# Predicted recognition of an *Arthrobacter* methyltransferase by a nanobody: a residue-level note

## The target and its site

The target is a class I SAM-dependent methyltransferase from *Arthrobacter*, possibly one domain of a longer protein. Enzymes of this class transfer a methyl group from S-adenosylmethionine to a substrate.

Target sequence: MQENPTHQHDPQESEPPAPPHEFWDGFYRERTQVWSGNPNALLVREVEGLNPGTAFELGCGEGADAVWLAKKGWEVTGMDISAVALERAAAHARDAGVDNLVTLLEADLAEWSATDPGTCPGYDLVCAQYLHSPTELPRNAILLRAVAAVAPRGRLLVVGHQDFPPWGRHPAPDPALPTAGELAEELGLVAAGWIIETAEAIPRTVQGPEGQEAVVHDNVLLAQRGA

The binder is a nanobody, a single antibody domain whose CDR loops make most of the contacts. Its residues are numbered sequentially along the chain.

Starting binder sequence: QVQLQESGGGLVQPGGSLRLSCAASGSGFSNYIFGWYRQPPGKQREWVATIFTLGRTFYADSVKGRFAISRDNAKNTVYLQMNDLKPEDTAVYYCNAQRLGGNSWGQGTQVTVSS

Predicted structure:
Amino acid sequence: MQENPTHQHDPQESEPPAPPHEFWDGFYRERTQVWSGNPNALLVREVEGLNPGTAFELGCGEGADAVWLAKKGWEVTGMDISAVALERAAAHARDAGVDNLVTLLEADLAEWSATDPGTCPGYDLVCAQYLHSPTELPRNAILLRAVAAVAPRGRLLVVGHQDFPPWGRHPAPDPALPTAGELAEELGLVAAGWIIETAEAIPRTVQGPEGQEAVVHDNVLLAQRGA
Amino acid sequence: QVQLQESGGGLVQPGGSLRLSCAASGSGFSNYIFGWYRQPPGKQREWVATIFTLGRTFYADSVKGRFAISRDNAKNTVYLQMNDLKPEDTAVYYCNAQRLGGNSWGQGTQVTVSS
């Protein structure tokens, strides 16, 4: 079960936020392992039936998804802003014996373009999973650039939060997150002739610190680019 | 950390061919992604081609079918075979090597396609 830092209240009302690089390196450094080490179940569900090719993962963190994709035969490029996370991802790829299939790049996604060194505009699969951050993150601009990195007949997979439980700290003034269908429209996929293969809200029961339960939803968008 | 030196540029007539080489010195050649970029006169540097660690290649639309990138891990060298050259291919061509913790550029080699 992955811990998601976007569930914390926005610190904008106090001190200026740390630059994203410093925030994420600090976040990872304070913990020996941030994420479960298992691939995201929705990634597995949507991808395991696809023929492997090249994959690009935006925000790969400690590399659980990238390593899983590589074990399935994908040639994976993973990008993250945190050097601490990427060092762990590299170790996980070596331990799994798939380091020859995993390329890791340190970059700020807000400034990245598919033609930058290390990437290309022609991946068979582009994945973005839980691109949410308490730091400044221009998510829609990043996802538009991810769309540009998908090869003809390739696929875009976006997995993210749709809602949050009623307890704990949330970005309370956070505007409603788009549904998968709304995201597909915001990215212009339908107008550009992409096939929307999955656009769902997936329920998940979560448990609070006082034993409360709620149902929250993750959204899943899988879309295939035309020829 | 690698150091890169391009060679093989020059003056060629339209329809001609050139082969650029990028010799890499230093360790870890096989772990780098390599690319070719070019800067036409008075324009910004633009992407031409990329070759990944396992040999998969990608090309800009403007050169697809005419250019071929390749790598020889035994010789620590990346190549750009350029066929059917056009005046718009005139540029300084740069080699790039990228991996986690390392990004290197060569100094460039001039290609001039005379009109």

The target site combines strand residues (Thr54, Glu75, Thr103, Leu104 and Leu105), a helix bearing Leu86, and a loop running from Thr115 to Tyr123. In the starting model, binder CDR2 lies over Thr54, Glu75 and the Cys120 region, while CDR3 reaches Leu86, Leu104, Leu105 and Pro117. Binder Ile33, in CDR1, sits against the target's Thr103 and Gly118. Framework residues Tyr37, Trp47 and Trp105 border the loop.

Every structure and every binding outcome below is computed, not measured. Each variant is compared with the reference, meaning the best design at that point.

## CDR3 position 98, facing the strand and loop

Once the Gln98Phe variant is adopted, the binder is predicted to bind the target far more loosely. The reference keeps Gln98, which sits in CDR3 against the target's Leu105, Pro117 and Gly118. The model of the variant gives no reliable placement for Phe98, so its new contacts cannot be read. A plausible reason is size: the broad aromatic ring may be too bulky for this spot.

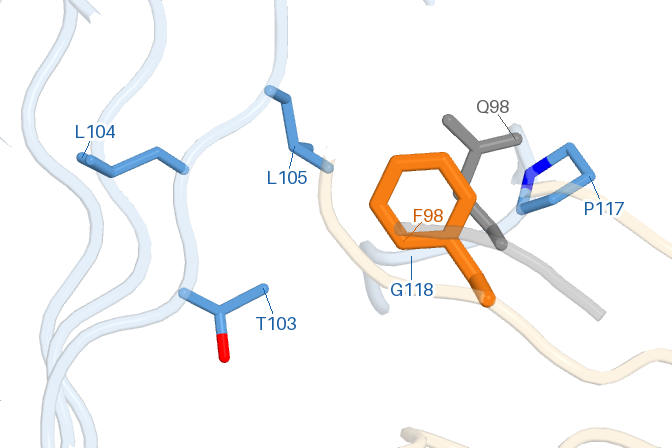
Gln98Phe in close-up, with the old side chain in gray, the new one in orange, and target residues Thr103, Leu104, Leu105, Pro117 and Gly118 in blue. These views use one predicted model apiece and draw its polar contacts as dashes; the text counts only contacts that most of the models share.

## CDR2 over the Cys120 loop and Glu75

In terms of binding, Phe52Ser/Leu54Val is predicted to be a large step backward from the reference, which is retained. In the reference, binder Phe52 packs against the target's Cys120 and Tyr123, and Leu54 lies on Glu75. Neither replacement can be placed dependably. Serine is small and polar, so lost nonpolar surface at position 52 may contribute, but the two mutations are not separated here.

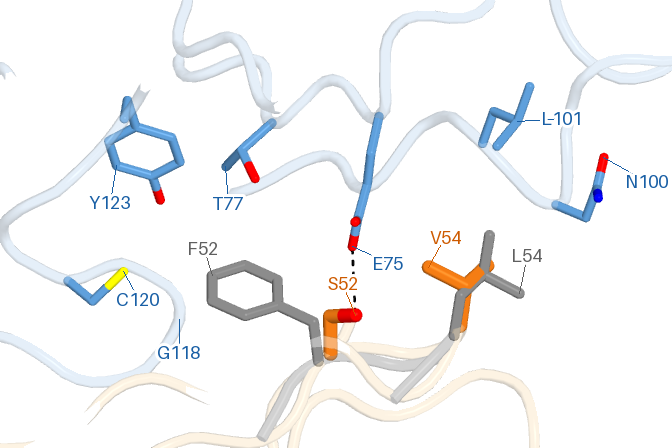
Phe52Ser/Leu54Val in close-up, with target residues Glu75, Thr77, Asn100, Leu101, Gly118, Cys120 and Tyr123.

The short version for Phe52Tyr: likely much worse binding. Phe52 therefore stays in the reference, against the target's Cys120 and Tyr123. Tyrosine keeps the aromatic ring and adds a hydroxyl, so the added polar group is the likely problem. The variant's own pose is too uncertain to show where that group would go.

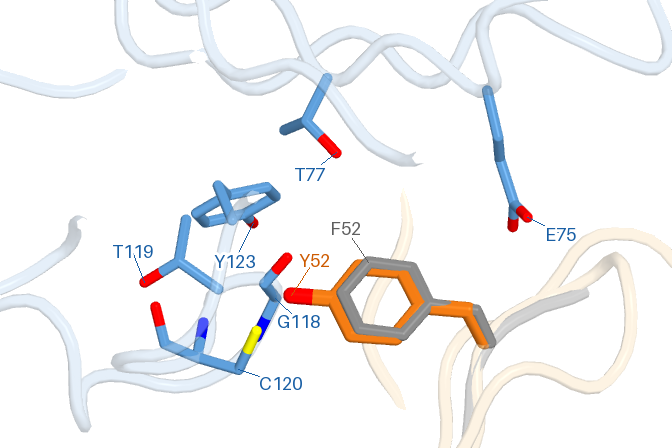
Phe52Tyr in close-up, laid onto the earlier design's pose, with target residues Glu75, Thr77, Gly118, Thr119, Cys120 and Tyr123.

The Thr53Asp/Arg56Leu/Asn96Pro variant shows strongly reduced predicted binding to the target, and none of its mutations is carried forward. In the reference, Thr53 makes only slight contact with the target's Glu75, Asn100 and Thr103; Arg56 packs on Thr54, and Asn96, in CDR3, on Pro117. No trustworthy contacts are available for the replacements. Aspartate near the target's Glu75 would bring two negative charges together, which may weaken binding, though the shares of the three mutations remain unknown.

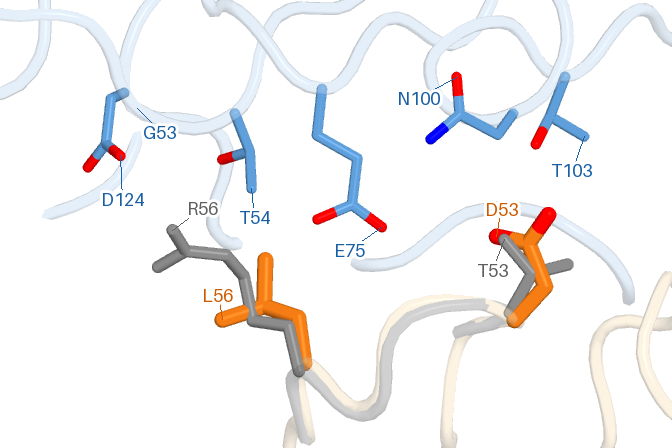
Thr53Asp and Arg56Leu in close-up, laid onto the earlier design's pose, with target residues Gly53, Thr54, Glu75, Asn100, Thr103 and Asp124.

Should Ile33His/Phe52Tyr be made, recognition of the target is predicted to deteriorate, plainly rather than drastically. The reference is unchanged. Its Ile33 rests on the target's Thr103 and Gly118, and its Phe52 on Cys120 and Tyr123. The modelled variant leaves both new side chains unresolved. Both mutations make nonpolar side chains more polar, which may suit these contacts poorly; the pair does not show which matters more.

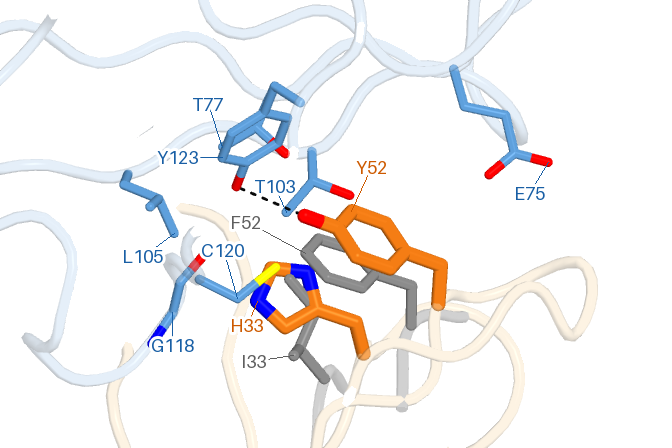
Ile33His/Phe52Tyr in close-up, with target residues Glu75, Thr77, Thr103, Leu105, Gly118, Cys120 and Tyr123.

For binding to the target, Phe58Leu is predicted to be very harmful, so the reference retains Phe58. That CDR2 ring packs on the target's Cys120 and Gly122. Leucine is still nonpolar but lacks the ring, and it brings no polar group in exchange; this may be why it falls short. Its position in the variant is not predicted firmly enough to test the idea.

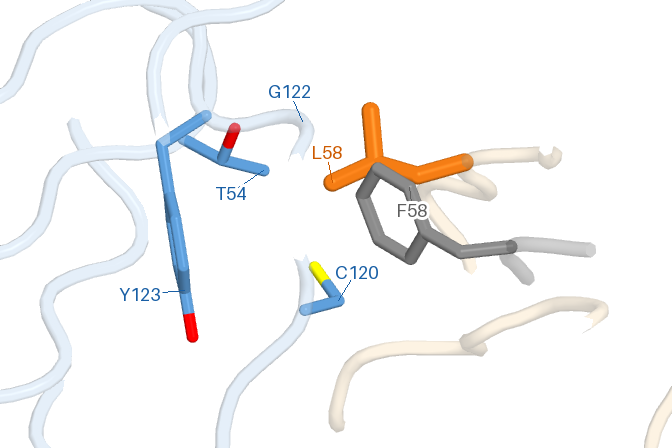
Phe58Leu in close-up, with target residues Thr54, Cys120, Gly122 and Tyr123.

Once the Phe58Met variant is adopted, the binder is predicted to bind the target more loosely, a clear loss but a smaller one than with leucine. Phe58 stays, with its packing on the target's Cys120 and Gly122. Methionine is long and flexible, yet it too lacks both an aromatic ring and a charge, which may explain the loss. Again, the model does not settle where the new side chain lies.

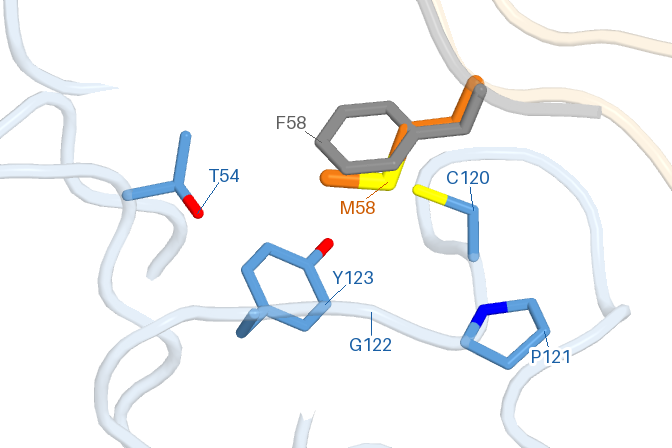
Phe58Met in close-up, with target residues Thr54, Cys120, Pro121, Gly122 and Tyr123.

In terms of binding, Thr53Glu is predicted to be a large step backward from the reference, and Thr53 is kept. The threonine only grazes the target's Glu75, Asn100 and Thr103. Glutamate here would place a negative charge near the target's own Glu75, so repulsion is a reasonable inference. The uncertain pose offers no contacts to confirm it.

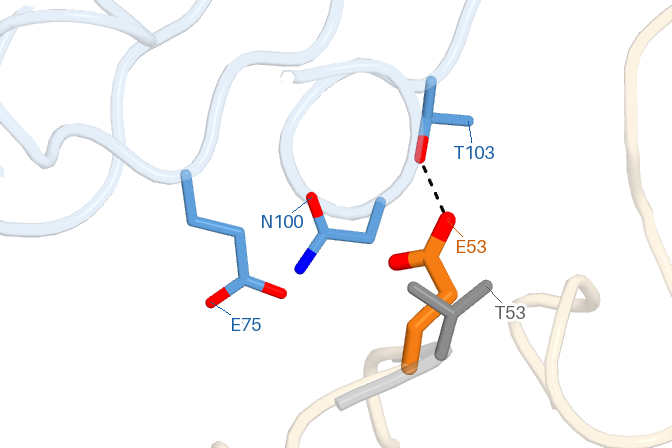
Thr53Glu in close-up, with target residues Glu75, Asn100 and Thr103.

## CDR3 against the strand and helix

The short version for Gln98Ile: likely much better binding. Ile98 enters the reference. It keeps the packing on the target's Leu105 and Pro117 but gives up Gly118, while binder Phe52 loses its contact with Tyr123. The gain probably reflects a nonpolar side chain, less bulky than phenylalanine, meeting the nonpolar Leu105 and Pro117.

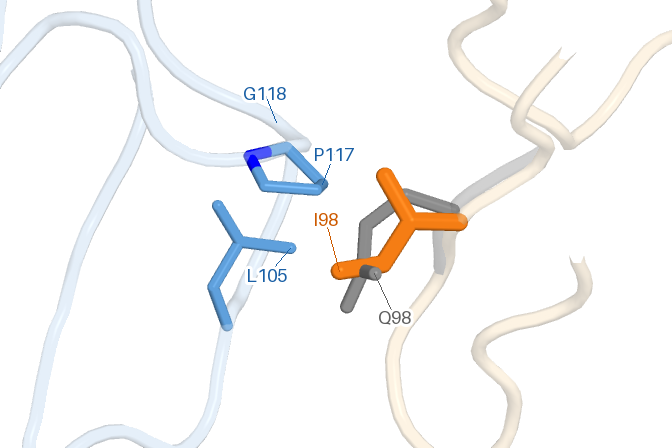
Gln98Ile in close-up, with target residues Leu105, Pro117 and Gly118.

The Gly101Leu variant shows improved predicted binding to the target and becomes the reference. Gly101, in CDR3, had no lasting contact; Leu101 packs on the target's Leu86, Glu87, Ala90 and Leu104. Elsewhere, binder Asn31 gains Asn100, and Phe52 gains Thr54 and Glu75. In return, Ile33 loses Gly118, Ile98 loses Leu105 and Leu100 loses Leu86. The new nonpolar contact between helix and strand is the likeliest source of the gain.

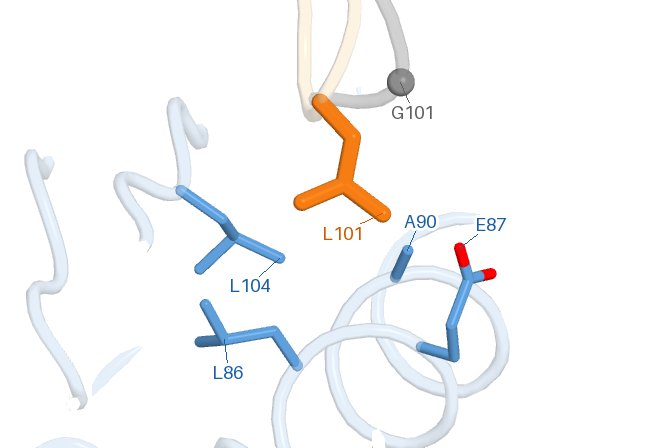
Gly101Leu in close-up, with the old binder laid onto the new pose and target residues Leu86, Glu87, Ala90 and Leu104.

Should Arg99Tyr/Leu101Val/Gly102Glu be made, recognition of the target is predicted to improve, and all three mutations are carried forward. Binder Arg99 formed a salt bridge with the target's Asp99; Tyr99 instead hydrogen-bonds to it and packs on it. Val101 keeps Leu86 and Leu104 but drops Glu87 and Ala90. Position 102 has no steady contact before or after. Elsewhere, Tyr37 loses a hydrogen bond to the backbone of Thr115, Phe52 loses packing on Thr54, and Arg56 loses a hydrogen bond to Thr54. These changes do not clearly explain the gain, nor do they divide it among the mutations.

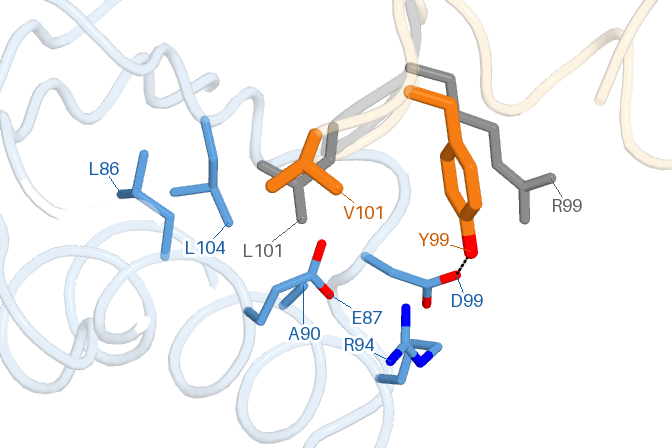
Arg99Tyr and Leu101Val in close-up, with target residues Leu86, Glu87, Ala90, Arg94, Asp99 and Leu104.

## CDR2 and CDR1 around the new CDR3

For binding to the target, Phe52Ile/Thr53Ile/Tyr99Arg is predicted to be inconsequential, and the reference stays as it was. Ile52 retains packing on the target's Glu75 but loses Cys120. Thr53's side chain had hydrogen-bonded to Glu75 and to the backbone of Asn100; Ile53 packs on Glu75 and Leu101, and its own backbone bonds to Glu75. Arg99 restores the salt bridge with Asp99 in place of tyrosine's contacts. Arg56 loses Thr54, while Ile33 gains Thr103, Tyr37 a hydrogen bond to the backbone of Thr115, and Ile98 Gly118. The gains and losses may simply offset one another.

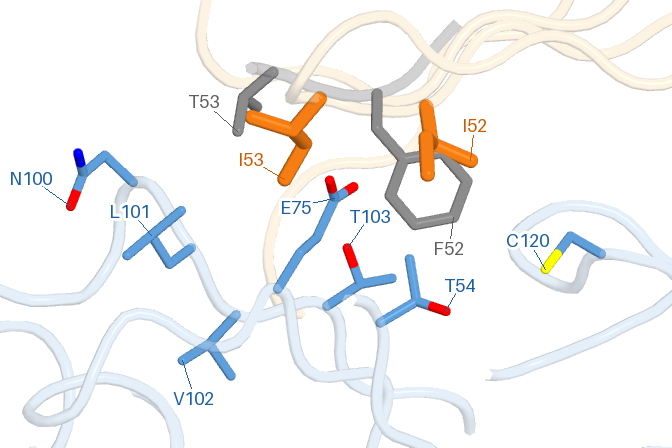
Phe52Ile and Thr53Ile in close-up, with target residues Thr54, Glu75, Asn100, Leu101, Val102, Thr103 and Cys120.

Once the Ile33Val/Phe58Arg variant is adopted, the binder is predicted to bind the target more tightly, and both mutations join the reference. Val33 packs on the target's Thr103, which Ile33 had only brushed. Phe58 had packed on Cys120 and Pro121; Arg58 packs on Gly122, hydrogen-bonds to Thr54 and to the backbone of Gly122, and forms a salt bridge with Asp124. Arg56 gives up its own salt bridge with Asp124 and its packing on Thr54. Trp47 exchanges Thr115 for Cys120, Phe52 regains Thr54, and Tyr37 gains a hydrogen bond to the backbone of Gly118. Arginine's charge match with Asp124 may help, but the pair does not isolate it.

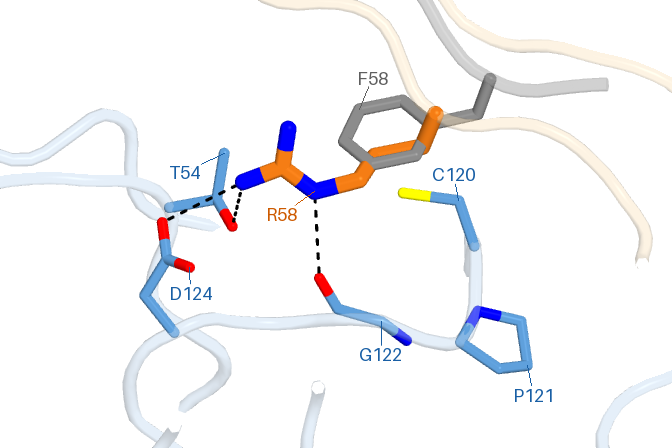
Phe58Arg in close-up, with target residues Thr54, Cys120, Pro121, Gly122 and Asp124.

In terms of binding, Arg56Asn/Arg58Lys/Ile98Ala is predicted to be neither a gain nor a loss relative to the reference, which is kept. Arg56 had a salt bridge with the target's Glu75, a hydrogen bond to the backbone of Pro52 and packing on Gly53; Asn56 hydrogen-bonds to Glu75 and packs on Thr54. Lys58 preserves the salt bridge with Asp124 and the hydrogen bond to the backbone of Gly122, but only packs on Thr54. Ala98 keeps Thr103 and loses Leu105 and Gly118, and Val33 loses Thr103. Preserved polar contacts may compensate for the lost packing.

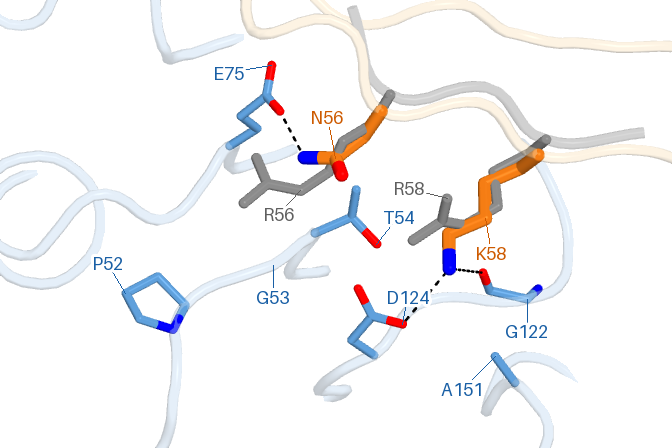
Arg56Asn and Arg58Lys in close-up, with target residues Pro52, Gly53, Thr54, Glu75, Gly122, Asp124 and Ala151.

The short version for Val33Glu: likely much worse binding. Val33 remains in the reference. Glutamate still packs on the target's Thr103, as valine does, so the contacts alone do not account for the loss. A charged side chain with no opposite charge to meet it is a plausible reason.

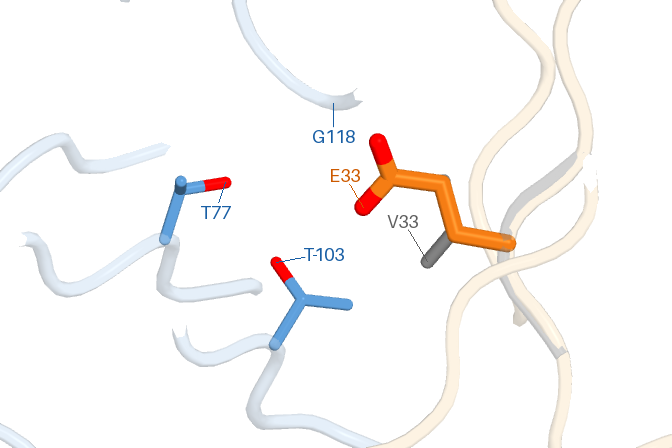
Val33Glu in close-up, with target residues Thr77, Thr103 and Gly118.

## The best predicted design

The best design overall is the reference carrying Ile33Val, Phe58Arg, Gln98Ile, Arg99Tyr, Gly101Val and Gly102Glu relative to the start. Its predicted binding is far better than the starting design's, and its modelled interface is confident.

Final binder sequence: QVQLQESGGGLVQPGGSLRLSCAASGSGFSNYVFGWYRQPPGKQREWVATIFTLGRTRYADSVKGRFAISRDNAKNTVYLQMNDLKPEDTAVYYCNAIYLVENSWGQGTQVTVSS

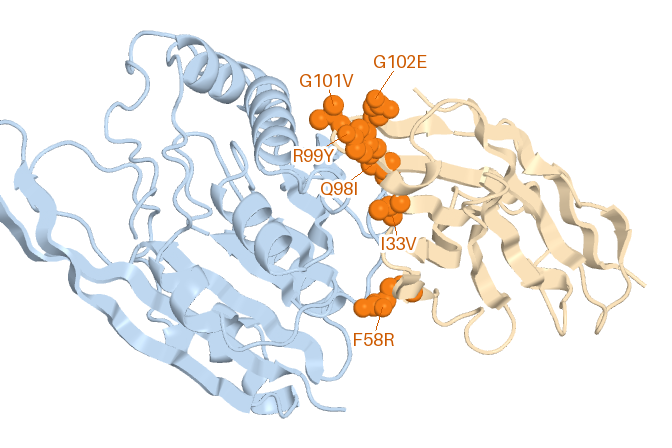
The whole final complex, with the target in pale blue, the binder in pale orange, and the side chains that differ from the start as orange spheres.

## What this target wants from a binder

The predictions favor a nonpolar CDR3 contact with the strand and helix. At binder position 98, isoleucine is strongly preferred to glutamine, whereas phenylalanine is disfavored; alanine is tolerated in one combination. At position 101, leucine improves on glycine by reaching the target's Leu86 and Leu104, and valine keeps those contacts within a favorable triple. Position 99 should engage the target's Asp99, through either tyrosine or arginine; their ranking is unresolved.

In CDR2, position 52 favors a nonpolar side chain: phenylalanine works, isoleucine is tolerated in combination, and tyrosine is costly. Position 53 should avoid a negative charge near the target's Glu75; threonine serves well. Position 58 favors arginine, which reaches Asp124 and Gly122, and lysine appears tolerable. Leucine and methionine are poor substitutes for the original phenylalanine. Position 56 suits a polar partner for Glu75, although arginine and asparagine have not been compared alone.

In CDR1, a small nonpolar residue such as valine suits position 33 beside Thr103, and glutamate should be avoided. The separate effects of Asn96Pro and Gly102Glu remain unknown.